Engineer: The target is a transcriptional repressor from Alphaproteobacteria: MRDGLTRNETEVLALLRAADGPMSAYQLLSQMQHGPGAVAPPTVYRALKGLEDAGLVRKIETLRAWAAVKTDASGVVVICDDCGTVRTVTAPNLFETLHQSLEAEGFTEARQTIEVHGSCSDCTAGHRA

The starting antibody Fv, numbered sequentially along each chain, is: VH: QVQLQESGPGLVKPSQTLSLTCSFSGFSLRSSHHAVGWIRQPSGKGLEWLAHIDGKGNTDYNPSLKSRLTISKDTSKNQVSLKITSVTAADTAVYFCAHYLAGHYDFQYWGQGTLVTVSS VL: DIQMTQSTSSLSASVGDRVTITCRASQSTSAEVNWYQQKPGKAVKLLIYYVSVLESGVPSRFSGSGSGTDYTLTISSLQQEDFATYFCQQYYNNQFTFGQGTKLEIK

The predicted pose of the binder on its target:
Amino acid sequence: MRDGLTRNETEVLALLRAADGPMSAYQLLSQMQHGPGAVAPPTVYRALKGLEDAGLVRKIETLRAWAAVKTDASGVVVICDDCGTVRTVTAPNLFETLHQSLEAEGFTEARQTIEVHGSCSDCTAGHRA
Amino acid sequence: QVQLQESGPGLVKPSQTLSLTCSFSGFSLRSSHHAVGWIRQPSGKGLEWLAHIDGKGNTDYNPSLKSRLTISKDTSKNQVSLKITSVTAADTAVYFCAHYLAGHYDFQYWGQGTLVTVSS
Amino acid sequence: DIQMTQSTSSLSASVGDRVTITCRASQSTSAEVNWYQQKPGKAVKLLIYYVSVLESGVPSRFSGSGSGTDYTLTISSLQQEDFATYFCQQYYNNQFTFGQGTKLEIK
Repeated sequence: MRDGLTRNETEVLALLRAADGPMSAYQLLSQMQHGPGAVAPPTVYRALKGLEDAGLVRKIETLRAWAAVKTDASGVVVICDDCGTVRTVTAPNLFETLHQSLEAEGFTEARQTIEVHGSCSDCTAGHRA
Repeated sequence: QVQLQESGPGLVKPSQTLSLTCSFSGFSLRSSHHAVGWIRQPSGKGLEWLAHIDGKGNTDYNPSLKSRLTISKDTSKNQVSLKITSVTAADTAVYFCAHYLAGHYDFQYWGQGTLVTVSS
Repeated sequence: DIQMTQSTSSLSASVGDRVTITCRASQSTSAEVNWYQQKPGKAVKLLIYYVSVLESGVPSRFSGSGSGTDYTLTISSLQQEDFATYFCQQYYNNQFTFGQGTKLEIK
């Protein structure tokens, strides 16, 4: 068991925390400081897996991209299809109710992922109908 | 649910300009997360990538065809267009449009394809 | 020029067989080889991306492997619905390049 983050995990997490939205493994690789062939895609995927297991990042499944966990890993992900902004909306009663319903059906869940696509208020306010 | 559909003229005469339209749903090219590419397949042959355009408007073209290709988008209509100038019989093919996520390099969802025949 | 070569254009097999389809890149490139299935009258279907990752909904009998210039798609126990043409593809130097295809036929 390692006691802390690896060098690559630290850099990936810093990039995700600084980013305006989720990033793919290849976008992360592009921004990591390296010469030709210095860091390969599998290295970035391994770092993302380690960070996810530590609860520090989450995968946005519909985008195959990753975001830093800021407040609650179990929130609803909302995605603006107009500008690409991704946010997390906290909905603990929704997730708790879903968990209890699945337990009642005898299903043991591993994780819950809810992603919603729509338009954010900034894009709706600025949109000429 | 991501869906794409190609439309085109069916028949085009040599030397003319071929115009193709990809209409799609389930994603938007206003978003920087998405991209659309064009791929063609002559009868009984392999697949050939032609061009792509992403939500930021960045484009790339197959270098062997670049001088004849123009890709563009109309984000309000959820459409991408491809023009191929000075067509010959070698441009006879089924033309596909396909979606991929920006920052990825696999075509995740494809249209059914539209046949274009170049013949006098 | 970057080329993807599928040296076998046609392969005959029976239901239940283990089938391997190969693809060779002209240059040792990244691990960004993808595999597609095409059936007549159907949209092209992504099977495998990033060499070995199954696309959602793809049966586990499909697997991918490889590195450097040599890549394979394996079907561990061939089913009736798997008879199709299979294409490999890579992205390198801002270009998408497909193999010529391997048609898998009923023996």

Analyst: All structures and binding changes here come from computer predictions, not measurements.

Engineer: What happens with glutamate in place of VH Gln108, in CDR-H3?

Analyst: It is predicted to be harmless, with no gain. Either side chain only grazes the target's Arg64, so the added charge probably has little to work with. Hydrogen bonds to target Tyr26 appear from VL Asn34 and the VL Tyr50 backbone, but the starting design remains the incumbent.

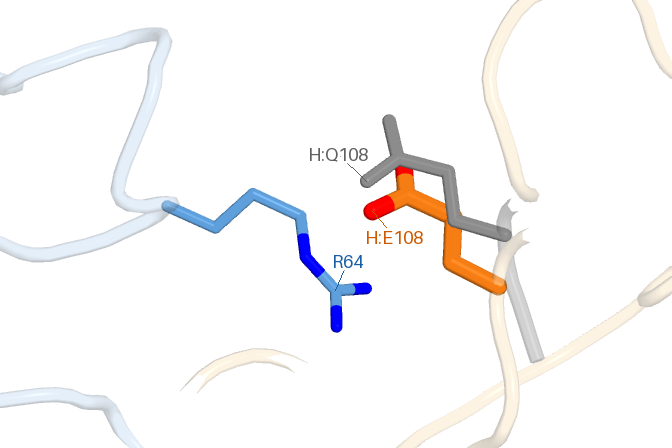
Glutamate in place of VH Gln108 is shown with target Arg64, with the old side chain gray, the new one orange and the target blue. Here and below, any dashes link polar atoms that lie close in one sampled model; only those that persist from model to model count as bonds in the text.

Engineer: And asparagine in place of VH His104, in the same loop?

Analyst: That ranks better and becomes the incumbent. Histidine rests against the target's Ser24 and Arg64 and hydrogen-bonds to the Arg64 backbone. Asparagine still touches Arg64 but bonds to the backbone of Leu63. A compact amide may fit this stretch of main chain better than a ring.

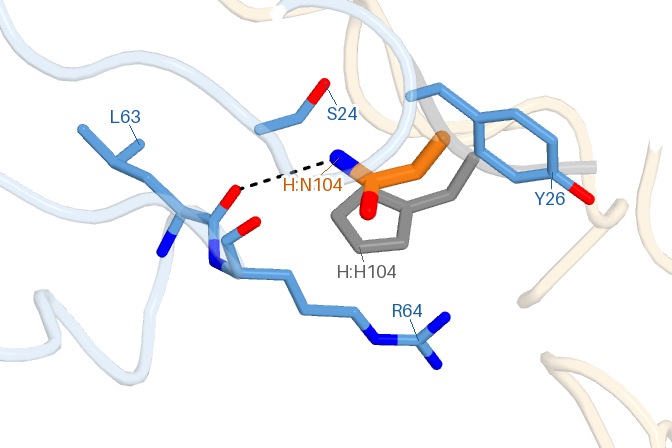
Asparagine in place of VH His104 is shown with target Ser24, Tyr26, Leu63 and Arg64.

Engineer: What about phenylalanine in place of VH Leu101, also in CDR-H3?

Analyst: It is predicted to be harmful, so leucine stays. Leucine lies against the target's Leu63 and Arg64. The bigger, stiffer ring may not fit there, but its position is too uncertain to show why it loses.

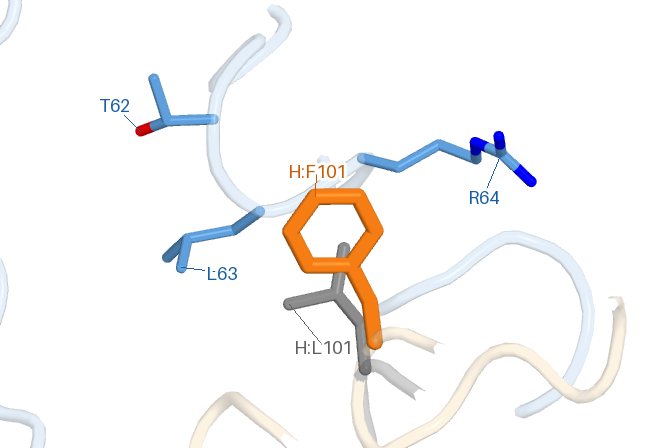
Phenylalanine in place of VH Leu101 is shown with target Thr62, Leu63 and Arg64.

Engineer: How does phenylalanine in place of VL Tyr49, in the framework, fare?

Analyst: It is predicted to be tolerated, and the incumbent stands. Both rings lean on target Arg64, suggesting the hydroxyl is dispensable. Elsewhere, VH Asn104 gains a hydrogen bond to that arginine's backbone, VH Leu101 loses touch with the arginine, and VL Glu32 stops packing against target Tyr26.

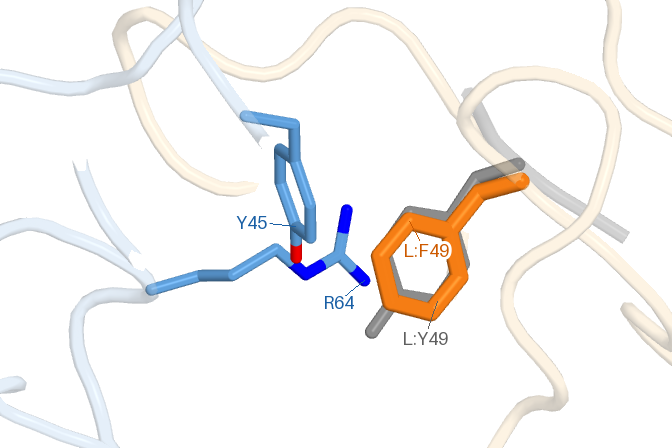
Phenylalanine in place of VL Tyr49 is shown with target Tyr45 and Arg64.

Engineer: And asparagine in place of VL Ser30, in CDR-L1?

Analyst: It ranks about the same and is not kept. Serine contacts target Leu29, whereas asparagine only skims Leu29, Gln33 and Ala38 through Pro41. VL Tyr91 also meets target Tyr26, without a net benefit.

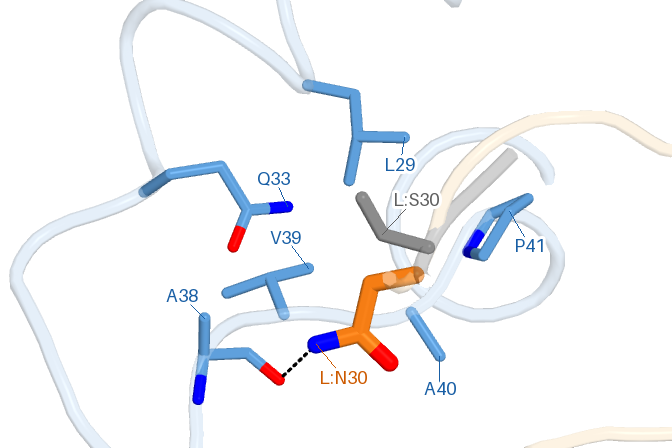
Asparagine in place of VL Ser30 is shown with target Leu29, Gln33 and Ala38 through Pro41.

Engineer: This round combines VH replacements: asparagine in place of Arg30 and alanine in place of His33 in CDR-H1, plus isoleucine in place of Asn104 in CDR-H3. What follows?

Analyst: The variant is expected to be a far weaker binder and is dropped. In the incumbent, VH Arg30 touches target Asp82, while VH His33 touches target Leu63 and Gly84 and hydrogen-bonds to the Gly84 backbone. VH Asn104 bonds to the target's Leu63 backbone and contacts Arg64. None of the new residues can be placed reliably. Alanine and isoleucine cannot form side-chain hydrogen bonds, which may matter, but no single replacement can be blamed.

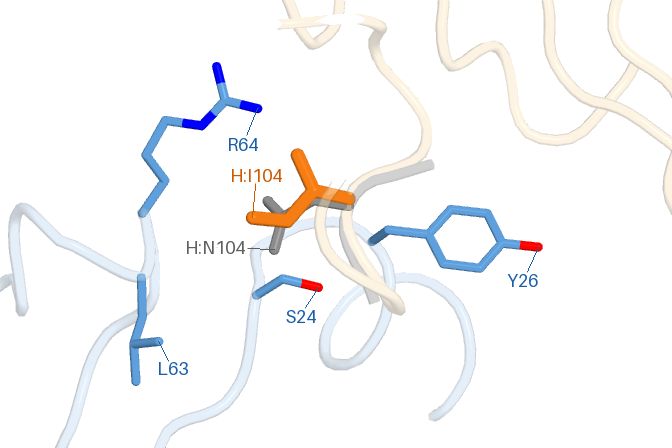
Isoleucine in place of VH Asn104 is shown with target Ser24, Tyr26, Leu63 and Arg64.

Engineer: What does tryptophan in place of VL Tyr50 do in CDR-L2?

Analyst: It is predicted to be harmless, but tyrosine stays. The larger ring keeps the contacts with target Tyr26 and Tyr45 and adds Ala25 and Pro41. VH Asn104 gains a hydrogen bond to the target's Arg64 backbone, while VL Glu32 loses its packing against Tyr26. These changes may offset one another.

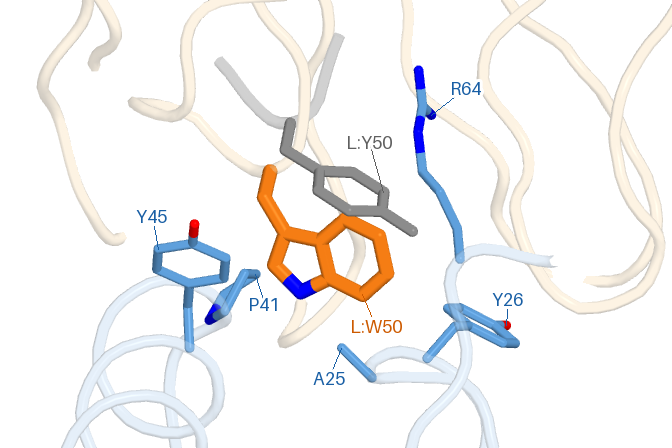
Tryptophan in place of VL Tyr50 is shown with target Ala25, Tyr26, Pro41 and Tyr45.

Engineer: And tryptophan in place of VL Glu55, in that same loop?

Analyst: The ranking is essentially unchanged, as is the incumbent. Glutamate forms a salt bridge with target Arg64, which tryptophan merely brushes. That bridge seems expendable, perhaps because VH Asp106 also pairs with the arginine.

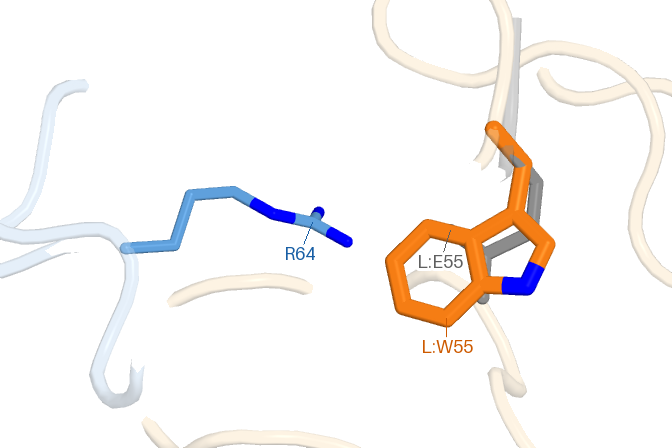
Tryptophan in place of VL Glu55 is shown with target Arg64.

Engineer: Back in CDR-L1, how about threonine in place of VL Ser30?

Analyst: This is predicted to be tolerated, though it is not carried forward. Contact shifts from target Leu29 to Gln33, apparently an even trade between two small hydroxyl-bearing residues.

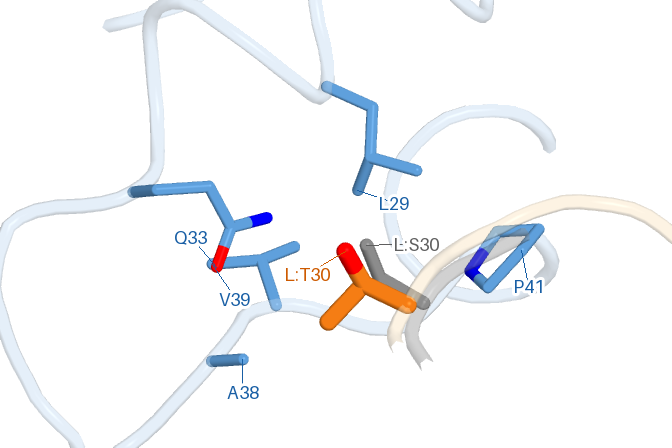
Threonine in place of VL Ser30 is shown with target Leu29, Gln33 and Pro41.

Engineer: What comes of tyrosine in place of VL Glu32, also in CDR-L1?

Analyst: It is predicted to be advantageous and joins the incumbent. Glutamate contacts target Tyr26 and Pro41, with its own backbone hydrogen-bonded to Tyr26. Tyrosine spreads across Ala25, Tyr26, Leu29 and Pro41 and bonds to the Pro41 backbone instead. This largely nonpolar patch probably prefers an uncharged side chain to a carboxylate. Meanwhile, target Arg64 gains contact with VL Tyr50 and loses it with VH Leu101.

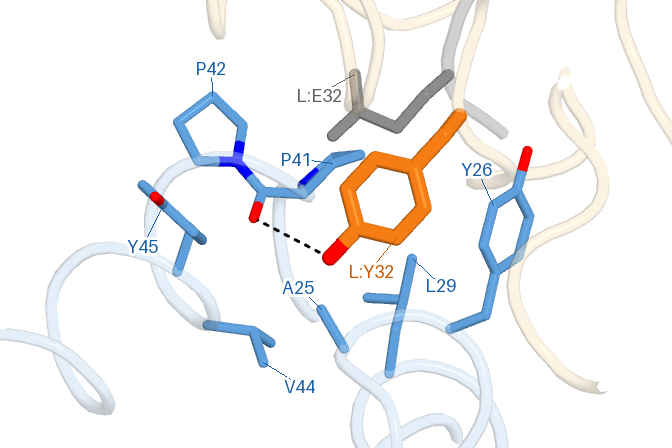
Tyrosine in place of VL Glu32 is shown with target Ala25, Tyr26, Leu29 and Pro41.

Engineer: And leucine in place of VH Ser31, in CDR-H1?

Analyst: A weaker binder is expected, so serine is retained. Both residues touch target Asp81, but only serine makes a backbone-to-backbone hydrogen bond with it. The bulkier, greasy leucine may keep the two main chains from lining up.

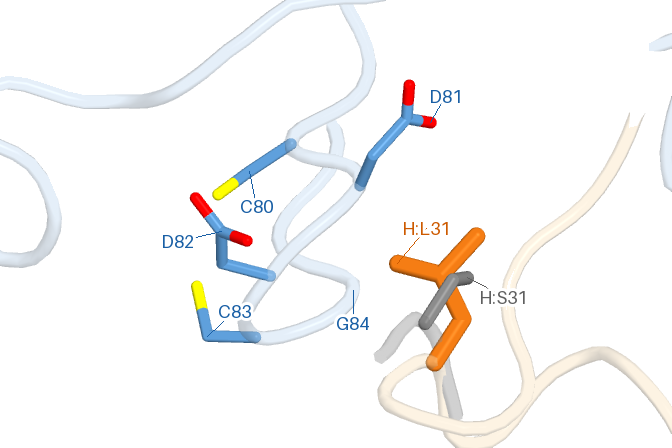
Leucine in place of VH Ser31 is shown with target Cys80 through Gly84.

Engineer: What about glutamine in place of VH His33, further along that loop?

Analyst: It ranks level with the incumbent, which keeps histidine. Glutamine preserves the packing against target Leu63 and Gly84 but lacks the hydrogen bond to the Gly84 backbone. Filling this space may matter more than making that bond.

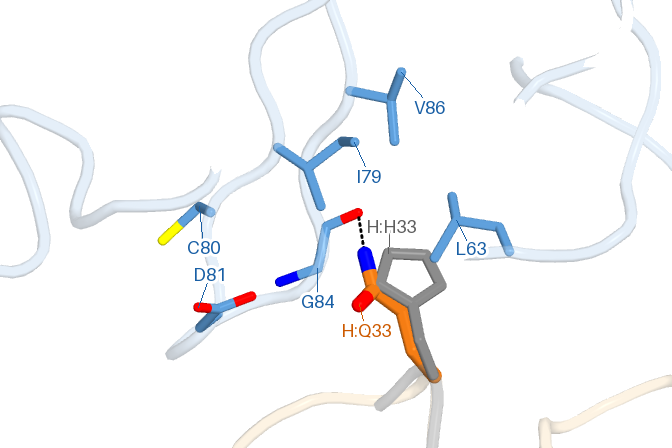
Glutamine in place of VH His33 is shown with target Leu63, Ile79, Gly84 and Val86.

Engineer: How does arginine in place of VH Gly103, in CDR-H3, turn out?

Analyst: It is predicted to be harmless and is not adopted. The binder's backbone hydrogen bond to target Ser24 survives, and the new side chain reaches Gln27. There seems to be room for it, but little reward.

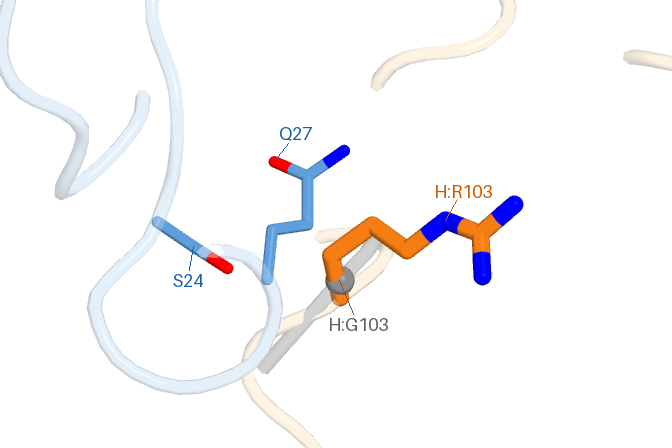
Arginine in place of VH Gly103 is shown with target Ser24 and Gln27.

Engineer: This round puts asparagine in place of VH Arg30 in CDR-H1, with tyrosine in place of VL Ser30 and valine in place of VL Tyr32 in CDR-L1. What follows?

Analyst: Together they are predicted to be helpful, and all are kept. VH Asn30 gives up arginine's salt bridge to target Asp82 and only grazes Asp81 and Asp82. VL Tyr30 lies along the target's Ala38 through Pro41, whereas serine only skims Leu29, Gln33 and Pro41. VL Val32 still contacts target Tyr26 and Pro41 but loses Ala25, Leu29 and the hydrogen bond. VL Tyr50 now touches target Pro41 and bonds to its backbone, leaving Arg64. The new nonpolar packing may outweigh the losses, but no replacement can be credited alone.

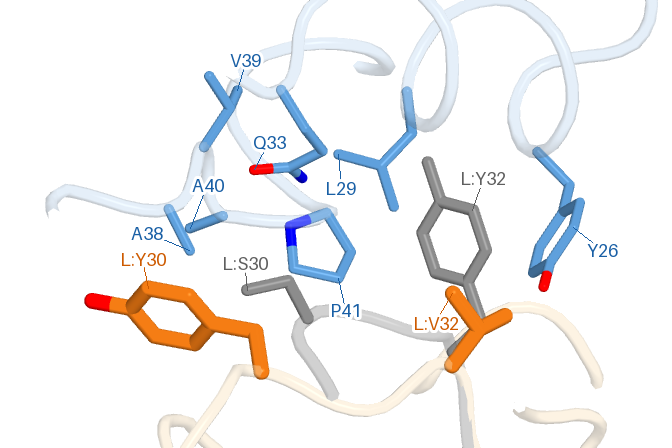
Valine in place of VL Tyr32 and tyrosine in place of VL Ser30 are shown with target Tyr26, Leu29 and Ala38 through Pro41.

Engineer: Which design is best overall?

Analyst: The incumbent, carrying VH Asn30, VH Asn104, VL Tyr30 and VL Val32. It is expected to be a far stronger binder than the start, with moderate confidence in its modelled interface: VH: QVQLQESGPGLVKPSQTLSLTCSFSGFSLNSSHHAVGWIRQPSGKGLEWLAHIDGKGNTDYNPSLKSRLTISKDTSKNQVSLKITSVTAADTAVYFCAHYLAGNYDFQYWGQGTLVTVSS VL: DIQMTQSTSSLSASVGDRVTITCRASQSTYAVVNWYQQKPGKAVKLLIYYVSVLESGVPSRFSGSGSGTDYTLTISSLQQEDFATYFCQQYYNNQFTFGQGTKLEIK

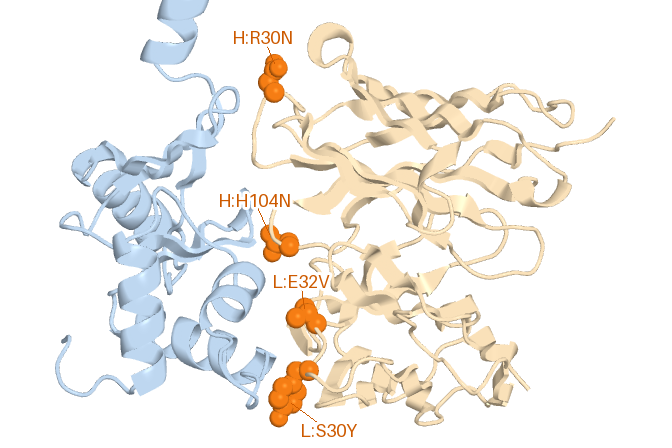
The final complex is shown with the target pale blue, the binder pale orange and side chains that differ from the start as orange spheres.

Engineer: So what does this target want from a binder?

Analyst: The predictions favor uncharged packing around the target's Tyr26, Tyr45 and Ala38 through Pro41. That means an aromatic ring at VL 50 and tyrosine over glutamate at VL 32, or valine there when combined with VL Tyr30 and VH Asn30. Swapping small polar residues at VL 30 gains nothing.

Around target Leu63 and Arg64, they favor a compact hydrogen-bonding amide at VH 104 and leucine at VH 101. Histidine or glutamine serves at VH 33, and tyrosine or phenylalanine at VL 49. VH Asp106 pairs with Arg64 and VH Tyr105 meets Tyr26, though neither is varied, while the VL Glu55 salt bridge appears optional. Beside target Asp81, they favor a small serine at VH 31 with its backbone hydrogen bond intact.

They disfavor phenylalanine at VH 101, leucine at VH 31 and, most strongly, the combination of VH Asn30, Ala33 and Ile104.